# Fitting a minibinder to RecX

The regulatory protein RecX from Salinispira pacifica poses a mixed chemical problem. At this site, greasy side chains lie among polar groups and charges of both signs, so a binder must cover the former without stranding the latter away from water.

Target sequence: MARELSQRAKQGSAKDVDRIMEHLHTDHSLAEIKAADFALDFIRSEEGTDCIRRYLFSGTGMQRNYSANYFRRRGMRSLLLQAWEQGAIDEIQAFCR

Starting binder, 73 residues: MEEEKLKEIEKRMKKIAEELKKKYGIDYEIEIKQPEKVELALKKIESGNLKEAVFDLAVVLDSLGLIKLKEVR

Co-folded model of the target and the binder:
């Protein structure tokens, strides 16, 4: 649930990000997907952020979308431009603001 | 936004909710938060990456803050 995922996110490891990303699939409920996105927003470590960056380029469509949201909320425009240029995300995902 | 364009976007969102019900059996209410950006996103559907995944489209629009998906109980 959201509190369990948030507790995991505070540790900030790549493993913690992997567990959160497991919930970002079309087979999960909207509530579960939203809980995962909420938890992702607690990731602040360099290790965790690097892991999210990997999902931005190599994740499923849902994982790429929510990775883009993470970086967009943090103003990381150069990274989002790279992801858009490589076809990992659409224009609206990269530049919606 | 012009009122007529807003009504068109509302019709499109209602169609999406109907398709979600047919495919997944869940009633969703869709609240439009940013209609101009929804219009842009829908145009991208016709030209690109999201056109064949109705649930993904709805979830992505919700995640961007452009609509609000609510499961009806």
């Amino acid at each position: 649930m959201a509190r369990e995922l948030s507790q995991r996110a505070k540790q900030g490891s790549a493993k913690d990000v992997d567990r959160i990303m497991e919930h970002l699939h079309t087979d999960h409920s909207l509530a579960e997907i939203k809980a995962a996105d909420f938890a992702l927003d607690f990731i602040r470590s360099e290790e965790g952020t690097d892991c999210i960056r990997r999902y931005l380029f190599s994740g499923t469509g849902m994982q790429r979308n929510y990775s883009a949201n993470y970086f967009r909320r943090r103003g990381m425009r150069s990274l989002l431009l790279q992801a858009w240029e490589q076809g990992a995300i659409d224009e609206i995902q990269a530049f919606c603001r | 936004m012009e009122e007529e364009k807003l009504k068109e976007i509302e019709k499109r969102m209602k169609k999406i909710a109907e398709e979600l019900k047919k495919k997944y059996g869940i009633d969703y209410e869709i609240e439009i938060k940013q209609p101009e950006k929804v219009e842009l996103a829908l145009k991208k559907i016709e030209s690109g990456n999201l056109k064949e995944a109705v649930f993904d489209l709805a979830v992505v629009l919700d995640s961007l803050g452009l609509i609000k998906l609510k499961e009806v109980r």

All structures and binding effects here are computed, and none has been tested experimentally. Each variant mutates the reference, the best binder so far, and is compared with it.

## 1. With glycine in place of Ser63, does the binder bind more or less avidly?

Less avidly, the prediction suggests. Ser63, in the binder's third helix, hydrogen-bonds to target Asn65 and Asn69 and rests against Tyr66. Glycine removes the hydroxyl and tends to loosen helices, and no reliable pose emerges. Serine stays.

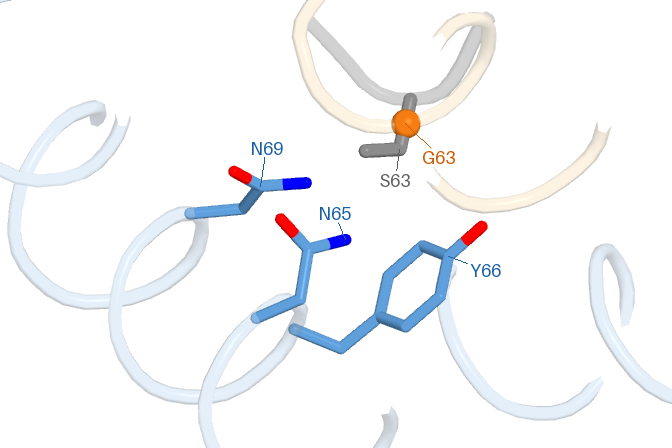
Glycine (orange) replaces Ser63 (gray) near target Asn65, Tyr66 and Asn69 (blue). These views use one predicted model apiece and draw its polar contacts as dashes; the description keeps to bonds found in a majority of the models.

## 2. Is arginine in place of Tyr24 likely to make the binder stickier?

Yes, it is predicted to be stickier. Tyr24, in the first helix, has no consistent contact. Arginine, a long, flexible donor, hydrogen-bonds to the backbone of target Thr26 and His28, plausibly anchoring that loop. This variant becomes the reference.

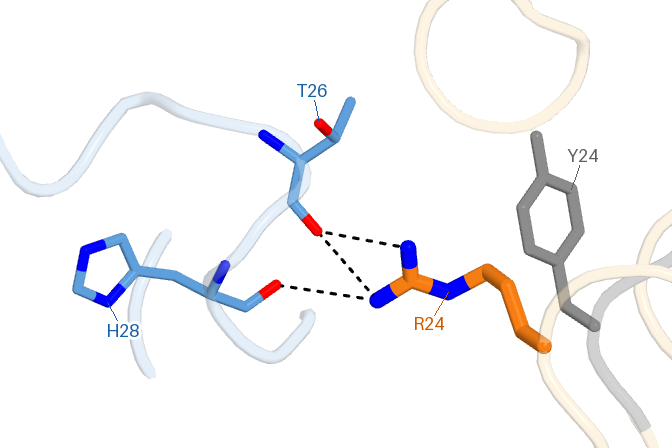
Arginine replaces Tyr24 near target Thr26 and His28.

## 3. Does the variant with aspartate in place of Lys37 hold on more tightly?

Seemingly not; its predicted grip stays similar. Lys37, in the second helix, only grazes target Arg97, and aspartate makes no lasting contact, so charge here appears to matter little. The reference is unchanged.

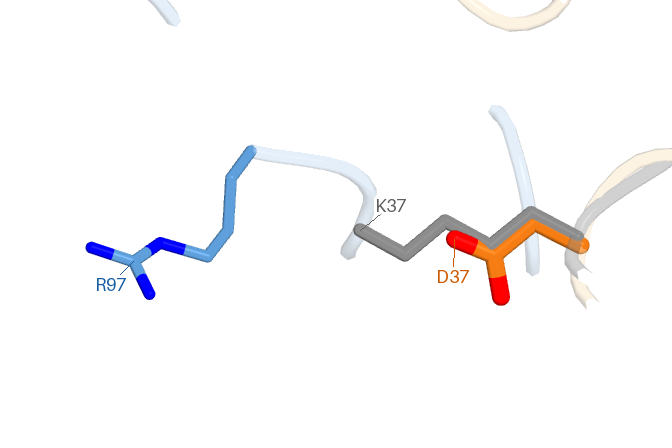
Aspartate replaces Lys37 near target Arg97.

## 4. With leucine in place of Lys37 and arginine in place of Leu50, is binding more or less avid?

More avid, by prediction. Position 37 trades a glancing contact with target Arg97 for one with Ile92. Loop position 50 has no stable contact before or after, and binder Asp56 leaves target Met62. These contacts hardly explain the gain, and neither mutation can be credited alone. Both carry forward.

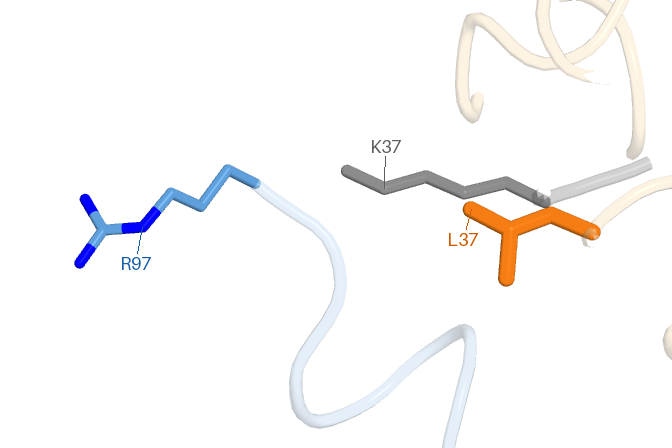
Leucine replaces Lys37 near target Arg97.

## 5. Is leucine in place of Asp62 likely to make the binder stickier?

No, it is expected to be far less sticky. Asp62, in the third helix, forms a salt bridge with target Lys34. Leucine cannot pair with that charge, which may be why no dependable pose appears. Aspartate remains.

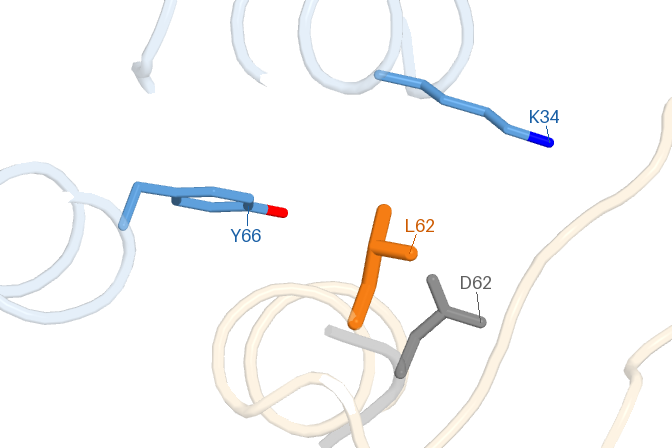
Leucine replaces Asp62 near target Lys34 and Tyr66.

## 6. Does the variant with phenylalanine in place of Leu37 hold on more tightly?

Seemingly not; its modeled grip loosens. Either side chain merely brushes target Ile92, and binder Arg50 even gains a salt bridge with target Asp90. The contacts leave the decline unexplained. Leucine stays.

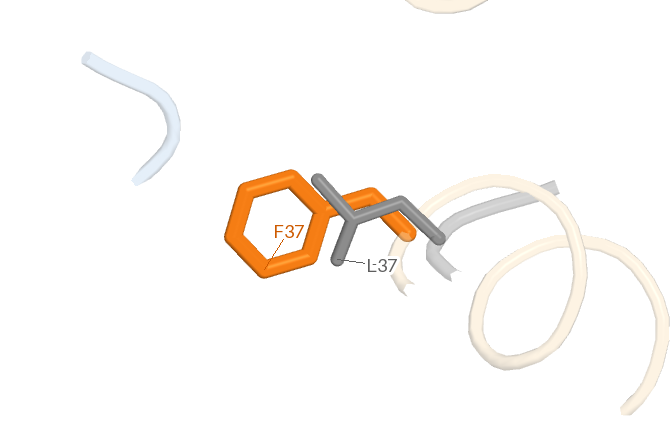
Phenylalanine replaces Leu37, with no target residue close enough to draw.

## 7. With tyrosine in place of Val60 and phenylalanine in place of Ser63, is binding more or less avid?

Far less avid, the modeling suggests, with no trustworthy pose. Val60 sits against target Asn65, which also hydrogen-bonds to binder Ser63. Two large rings may crowd this face of the third helix, though their effects cannot be separated. Both are dropped.

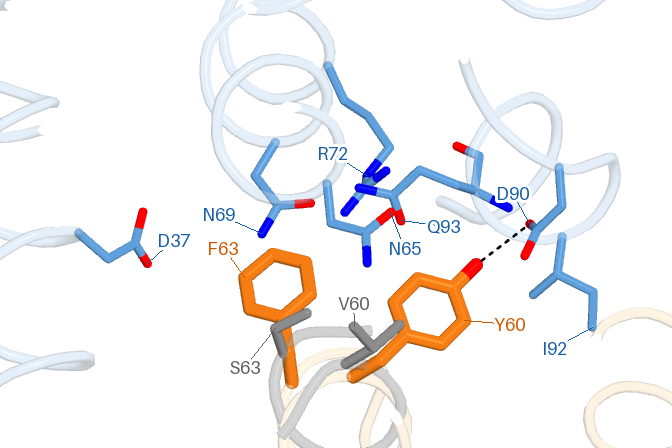
Tyrosine replaces Val60 and phenylalanine replaces Ser63, with target residues including Asn65, Asn69 and Arg72.

## 8. Is glutamate in place of Asn49 likely to make the binder stickier?

Yes, it is predicted to be much stickier. In the reference, loop residue Asn49 has no persistent contact. Glutamate lies near target Glu91, a pairing that should repel, so the benefit is probably indirect.

Binder Arg50 gains a salt bridge with target Asp90, and binder Asp56 a hydrogen bond to target Thr26. Binder Lys44 shifts its packing from target Glu91 to Ile92, while binder Val59 leaves target Met62. This variant becomes the reference.

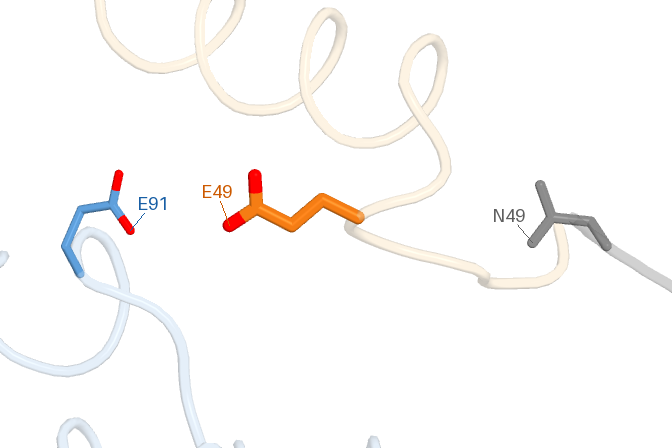
Glutamate replaces Asn49 near target Glu91, with the old binder overlaid on the new pose.

## 9. Does the variant with glutamine in place of Arg24 and tryptophan in place of Glu49 hold on more tightly?

Seemingly not; its computed grip loosens sharply. Glutamine keeps the hydrogen bonds to the target's Thr26 and His28 backbone. Tryptophan finds no steady partner, and binder Arg50 and Lys44 lose target Asp90 and Ile92, respectively. That casts suspicion on position 49 without isolating it. Neither mutation is kept.

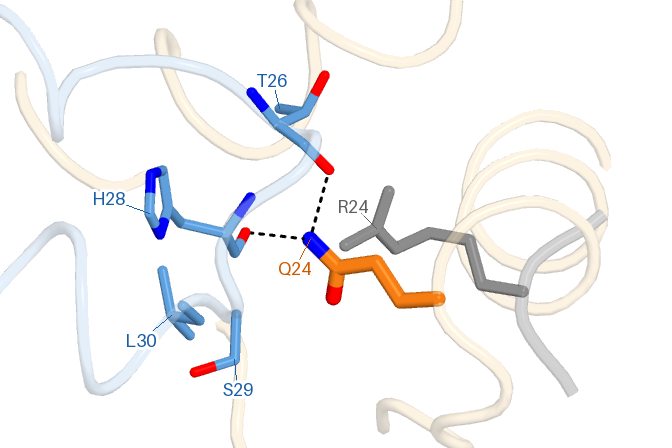
Glutamine replaces Arg24 near target Thr26, His28, Ser29 and Leu30.

## 10. With leucine in place of Arg50, is binding more or less avid?

Much less avid, by prediction. The salt bridge to target Asp90 disappears, leucine makes no regular contact, and binder Lys44 slips off target Ile92. Arginine, apparently useful in this reference, stays.

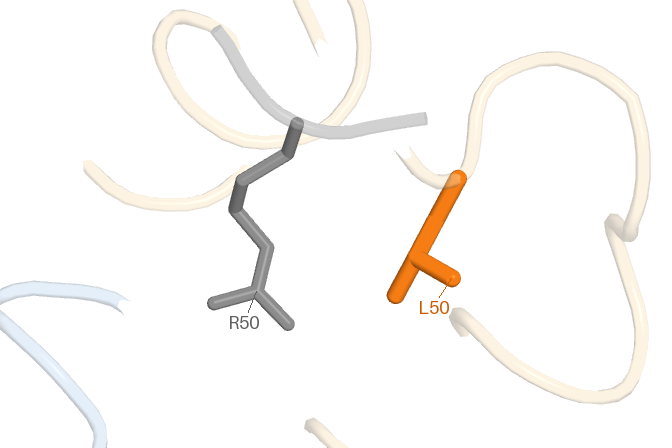
Leucine replaces Arg50, with the old binder overlaid on the new pose and no target residue close enough to draw.

## 11. Is asparagine in place of Gln34 likely to make the binder stickier?

No, it is expected to be less sticky. The binder's loop residue Gln34 skims target Arg97, while the shorter asparagine has no stable contact. The pose also changes, so that faint contact may not be the explanation. Glutamine remains.

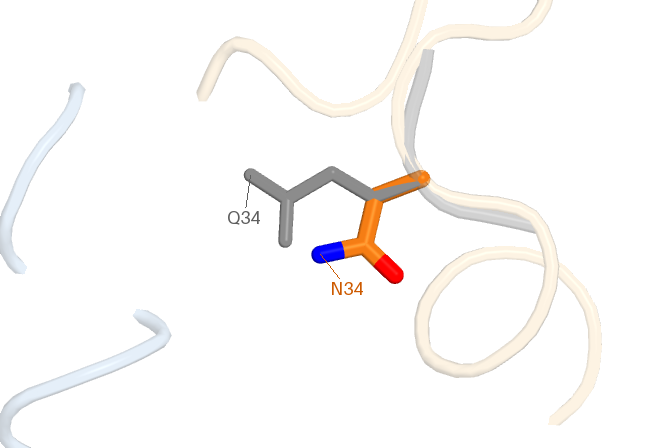
Asparagine replaces Gln34, with the old binder overlaid on the new pose and no target residue close enough to draw.

## 12. Does the variant with tryptophan in place of Leu64 and aspartate in place of Glu71 hold on more tightly?

Seemingly not; its predicted grip is far looser, and its pose uncertain. Leu64, in the third helix, nestles against target Gln93, while Glu71, in the second strand, scarcely reaches target Leu30. Tryptophan may be too bulky, but either mutation could contribute. Both are discarded.

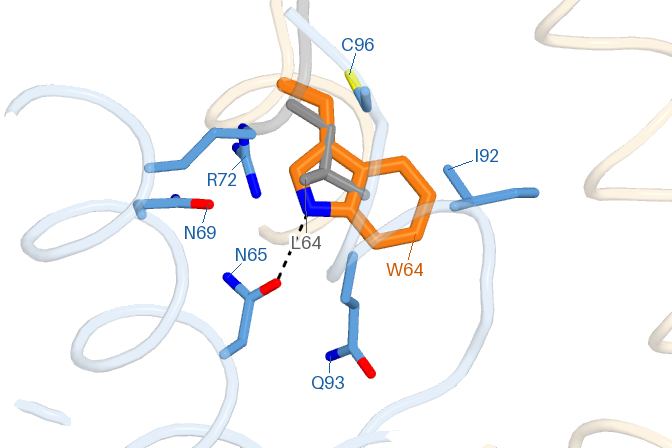
Tryptophan replaces Leu64 near target residues including Ile92, Gln93 and Cys96.

## 13. With tyrosine in place of Val59, is binding more or less avid?

Far less avid, the model suggests. Valine, in the third helix, rests on target Tyr66. Tyrosine instead reaches target Thr26, Leu30, Ile33 and Met62 and hydrogen-bonds to the His28 backbone, and binder Lys23 and Glu71 gain contacts too. However, binder Arg24 loses target His28 and binder Phe55 loses target Ile33, so the ring may displace better interactions. Valine stays.

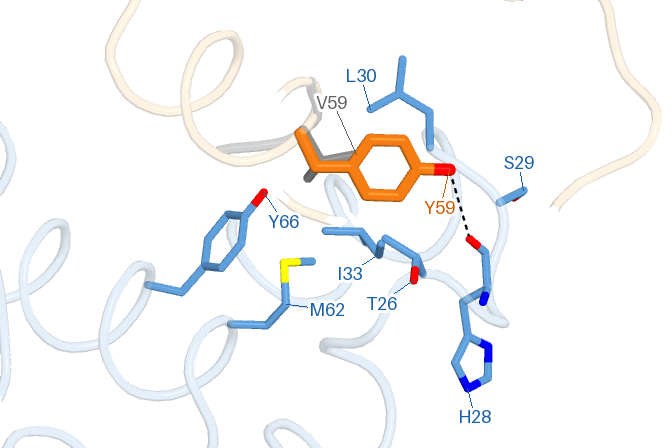
Tyrosine replaces Val59 near target residues including His28, Ile33 and Tyr66.

## 14. Are serine in place of Gln34 and phenylalanine in place of Asp56 likely to make the binder stickier?

No, it is predicted to be much less sticky. Serine loses the light touch on target Arg97. Phenylalanine, in the third helix, keeps target Met62 and adds Gly61, but gives up the hydrogen bond to Thr26. Binder Arg50 also loses its salt bridge. Added packing seems not to repay these polar losses, though neither mutation is isolated. Neither carries forward.

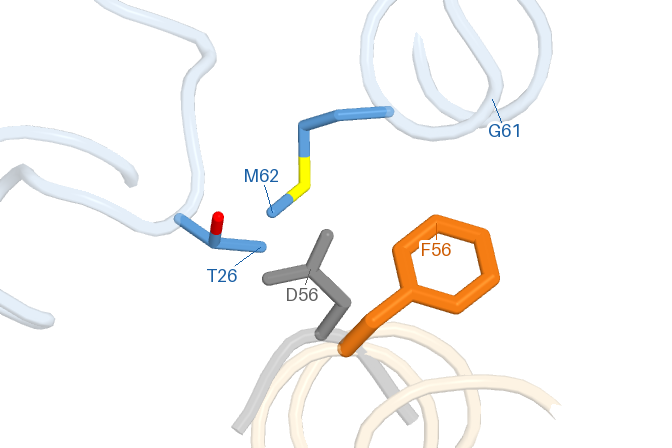
Phenylalanine replaces Asp56 near target Thr26, Gly61 and Met62.

## 15. Does the variant with phenylalanine in place of Lys44 and tyrosine in place of Phe55 hold on more tightly?

Seemingly not; its computed grip weakens greatly, with no credible pose. Lys44, in the second helix, lies against target Asp90 and Ile92 and forms a salt bridge with Glu91. Phe55, in the third, covers target Thr26 and Ile33. Removing the charge or adding a hydroxyl to a greasy contact could each be costly. The reference stands.

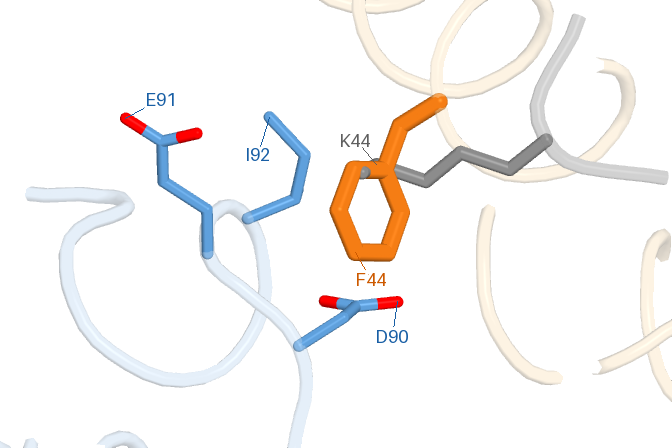
Phenylalanine replaces Lys44 near target Asp90, Glu91 and Ile92.

## 16. With phenylalanine in place of Arg50, is binding more or less avid?

Much less avid, by prediction. The ring leans on target Asp90 and Gln93 but cannot form arginine's salt bridge. Binder Lys44 takes up pairing with Asp90, while binder Phe55 loses target Ile33 and binder Asp56 loses its hydrogen bond. As with leucine, a nonpolar side chain seems a poor substitute. Arginine stays.

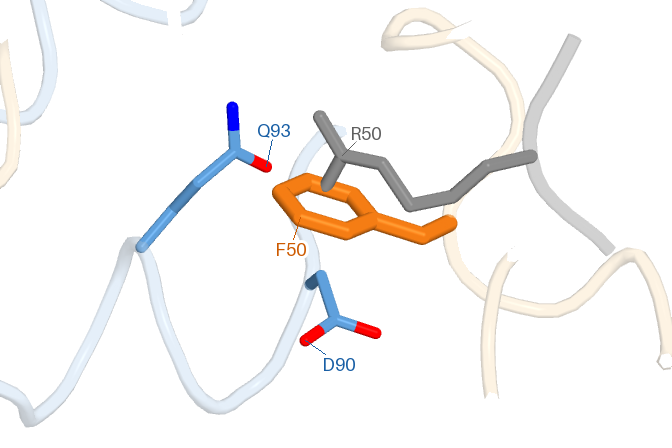
Phenylalanine replaces Arg50 near target Asp90 and Gln93.

## 17. Is glutamate in place of Leu64 likely to make the binder stickier?

No, it is expected to be far less sticky. Leucine's packing against target Gln93 gives way to glancing contacts with Asn65, Arg72, Ile92, Gln93 and Cys96. The carboxylate probably sheds water without gaining a firm partner. Leucine remains.

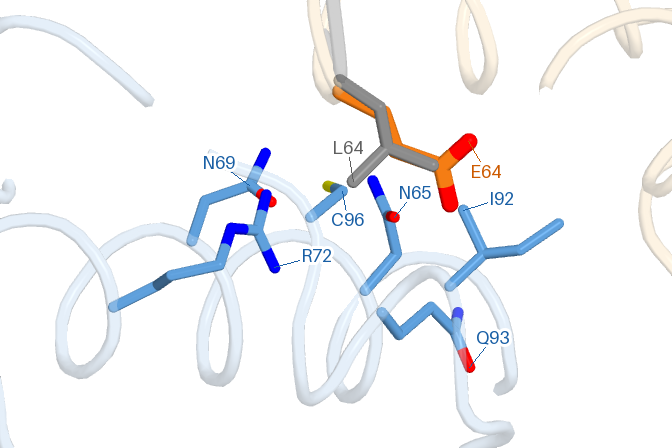
Glutamate replaces Leu64 near target residues including Arg72, Gln93 and Cys96.

## 18. Does the current reference hold on more tightly with glycine in place of Ser63?

Seemingly not; its modeled grip loosens greatly. Serine's contacts with target Asn65, Tyr66 and Asn69 shrink to a backbone hydrogen bond to Asn69. Binder Val59 gains target Ile33 and a backbone hydrogen bond to Tyr66, apparently too little to compensate. Serine stays.

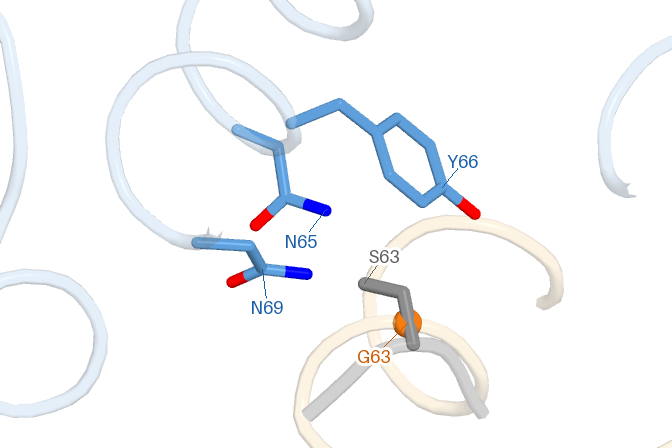
Glycine replaces Ser63 near target Asn65, Tyr66 and Asn69.

## What does RecX want from a binder?

The best design is variant 8, carrying Arg24, Leu37, Glu49 and Arg50. It is predicted to bind far better than the start, with a confidently modeled interface.

Final binder: MEEEKLKEIEKRMKKIAEELKKKRGIDYEIEIKQPELVELALKKIESGERKEAVFDLAVVLDSLGLIKLKEVR

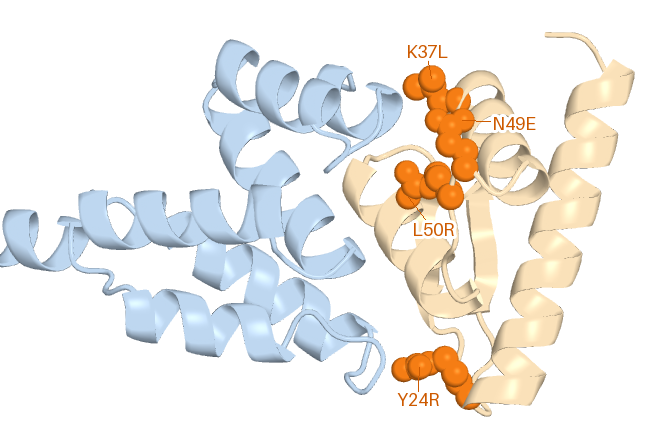
The final complex shows the target in pale blue, the binder in pale orange and side chains differing from the start as orange spheres.

The predictions favor a third helix that combines polar anchors with fitted packing. Its small, hydroxyl-bearing Ser63 meets target Asn65 and Asn69, its acidic Asp62 meets target Lys34, and its Asp56 hydrogen-bonds to target Thr26. Nonpolar binder residues Phe55, Val59, Val60 and Leu64 cover target Ile33, Tyr66, Asn65 and Gln93, respectively. Binder Leu40 and Leu69, never varied, add packing on target Ile92 and Leu30.

Around that helix, the models favor a long hydrogen-bond donor at binder position 24 for the target's Thr26 and His28 backbone, and positive charges at binder positions 44 and 50 for target Glu91 and Asp90. Binder Glu49 is favored despite its like-charged neighbor, probably for indirect reasons.

The predictions discourage glycine at position 63, a carboxylate at 64, and nonpolar replacements for salt-bridging residues. Every variant that introduces an aromatic side chain fares worse, even where the ring adds contacts.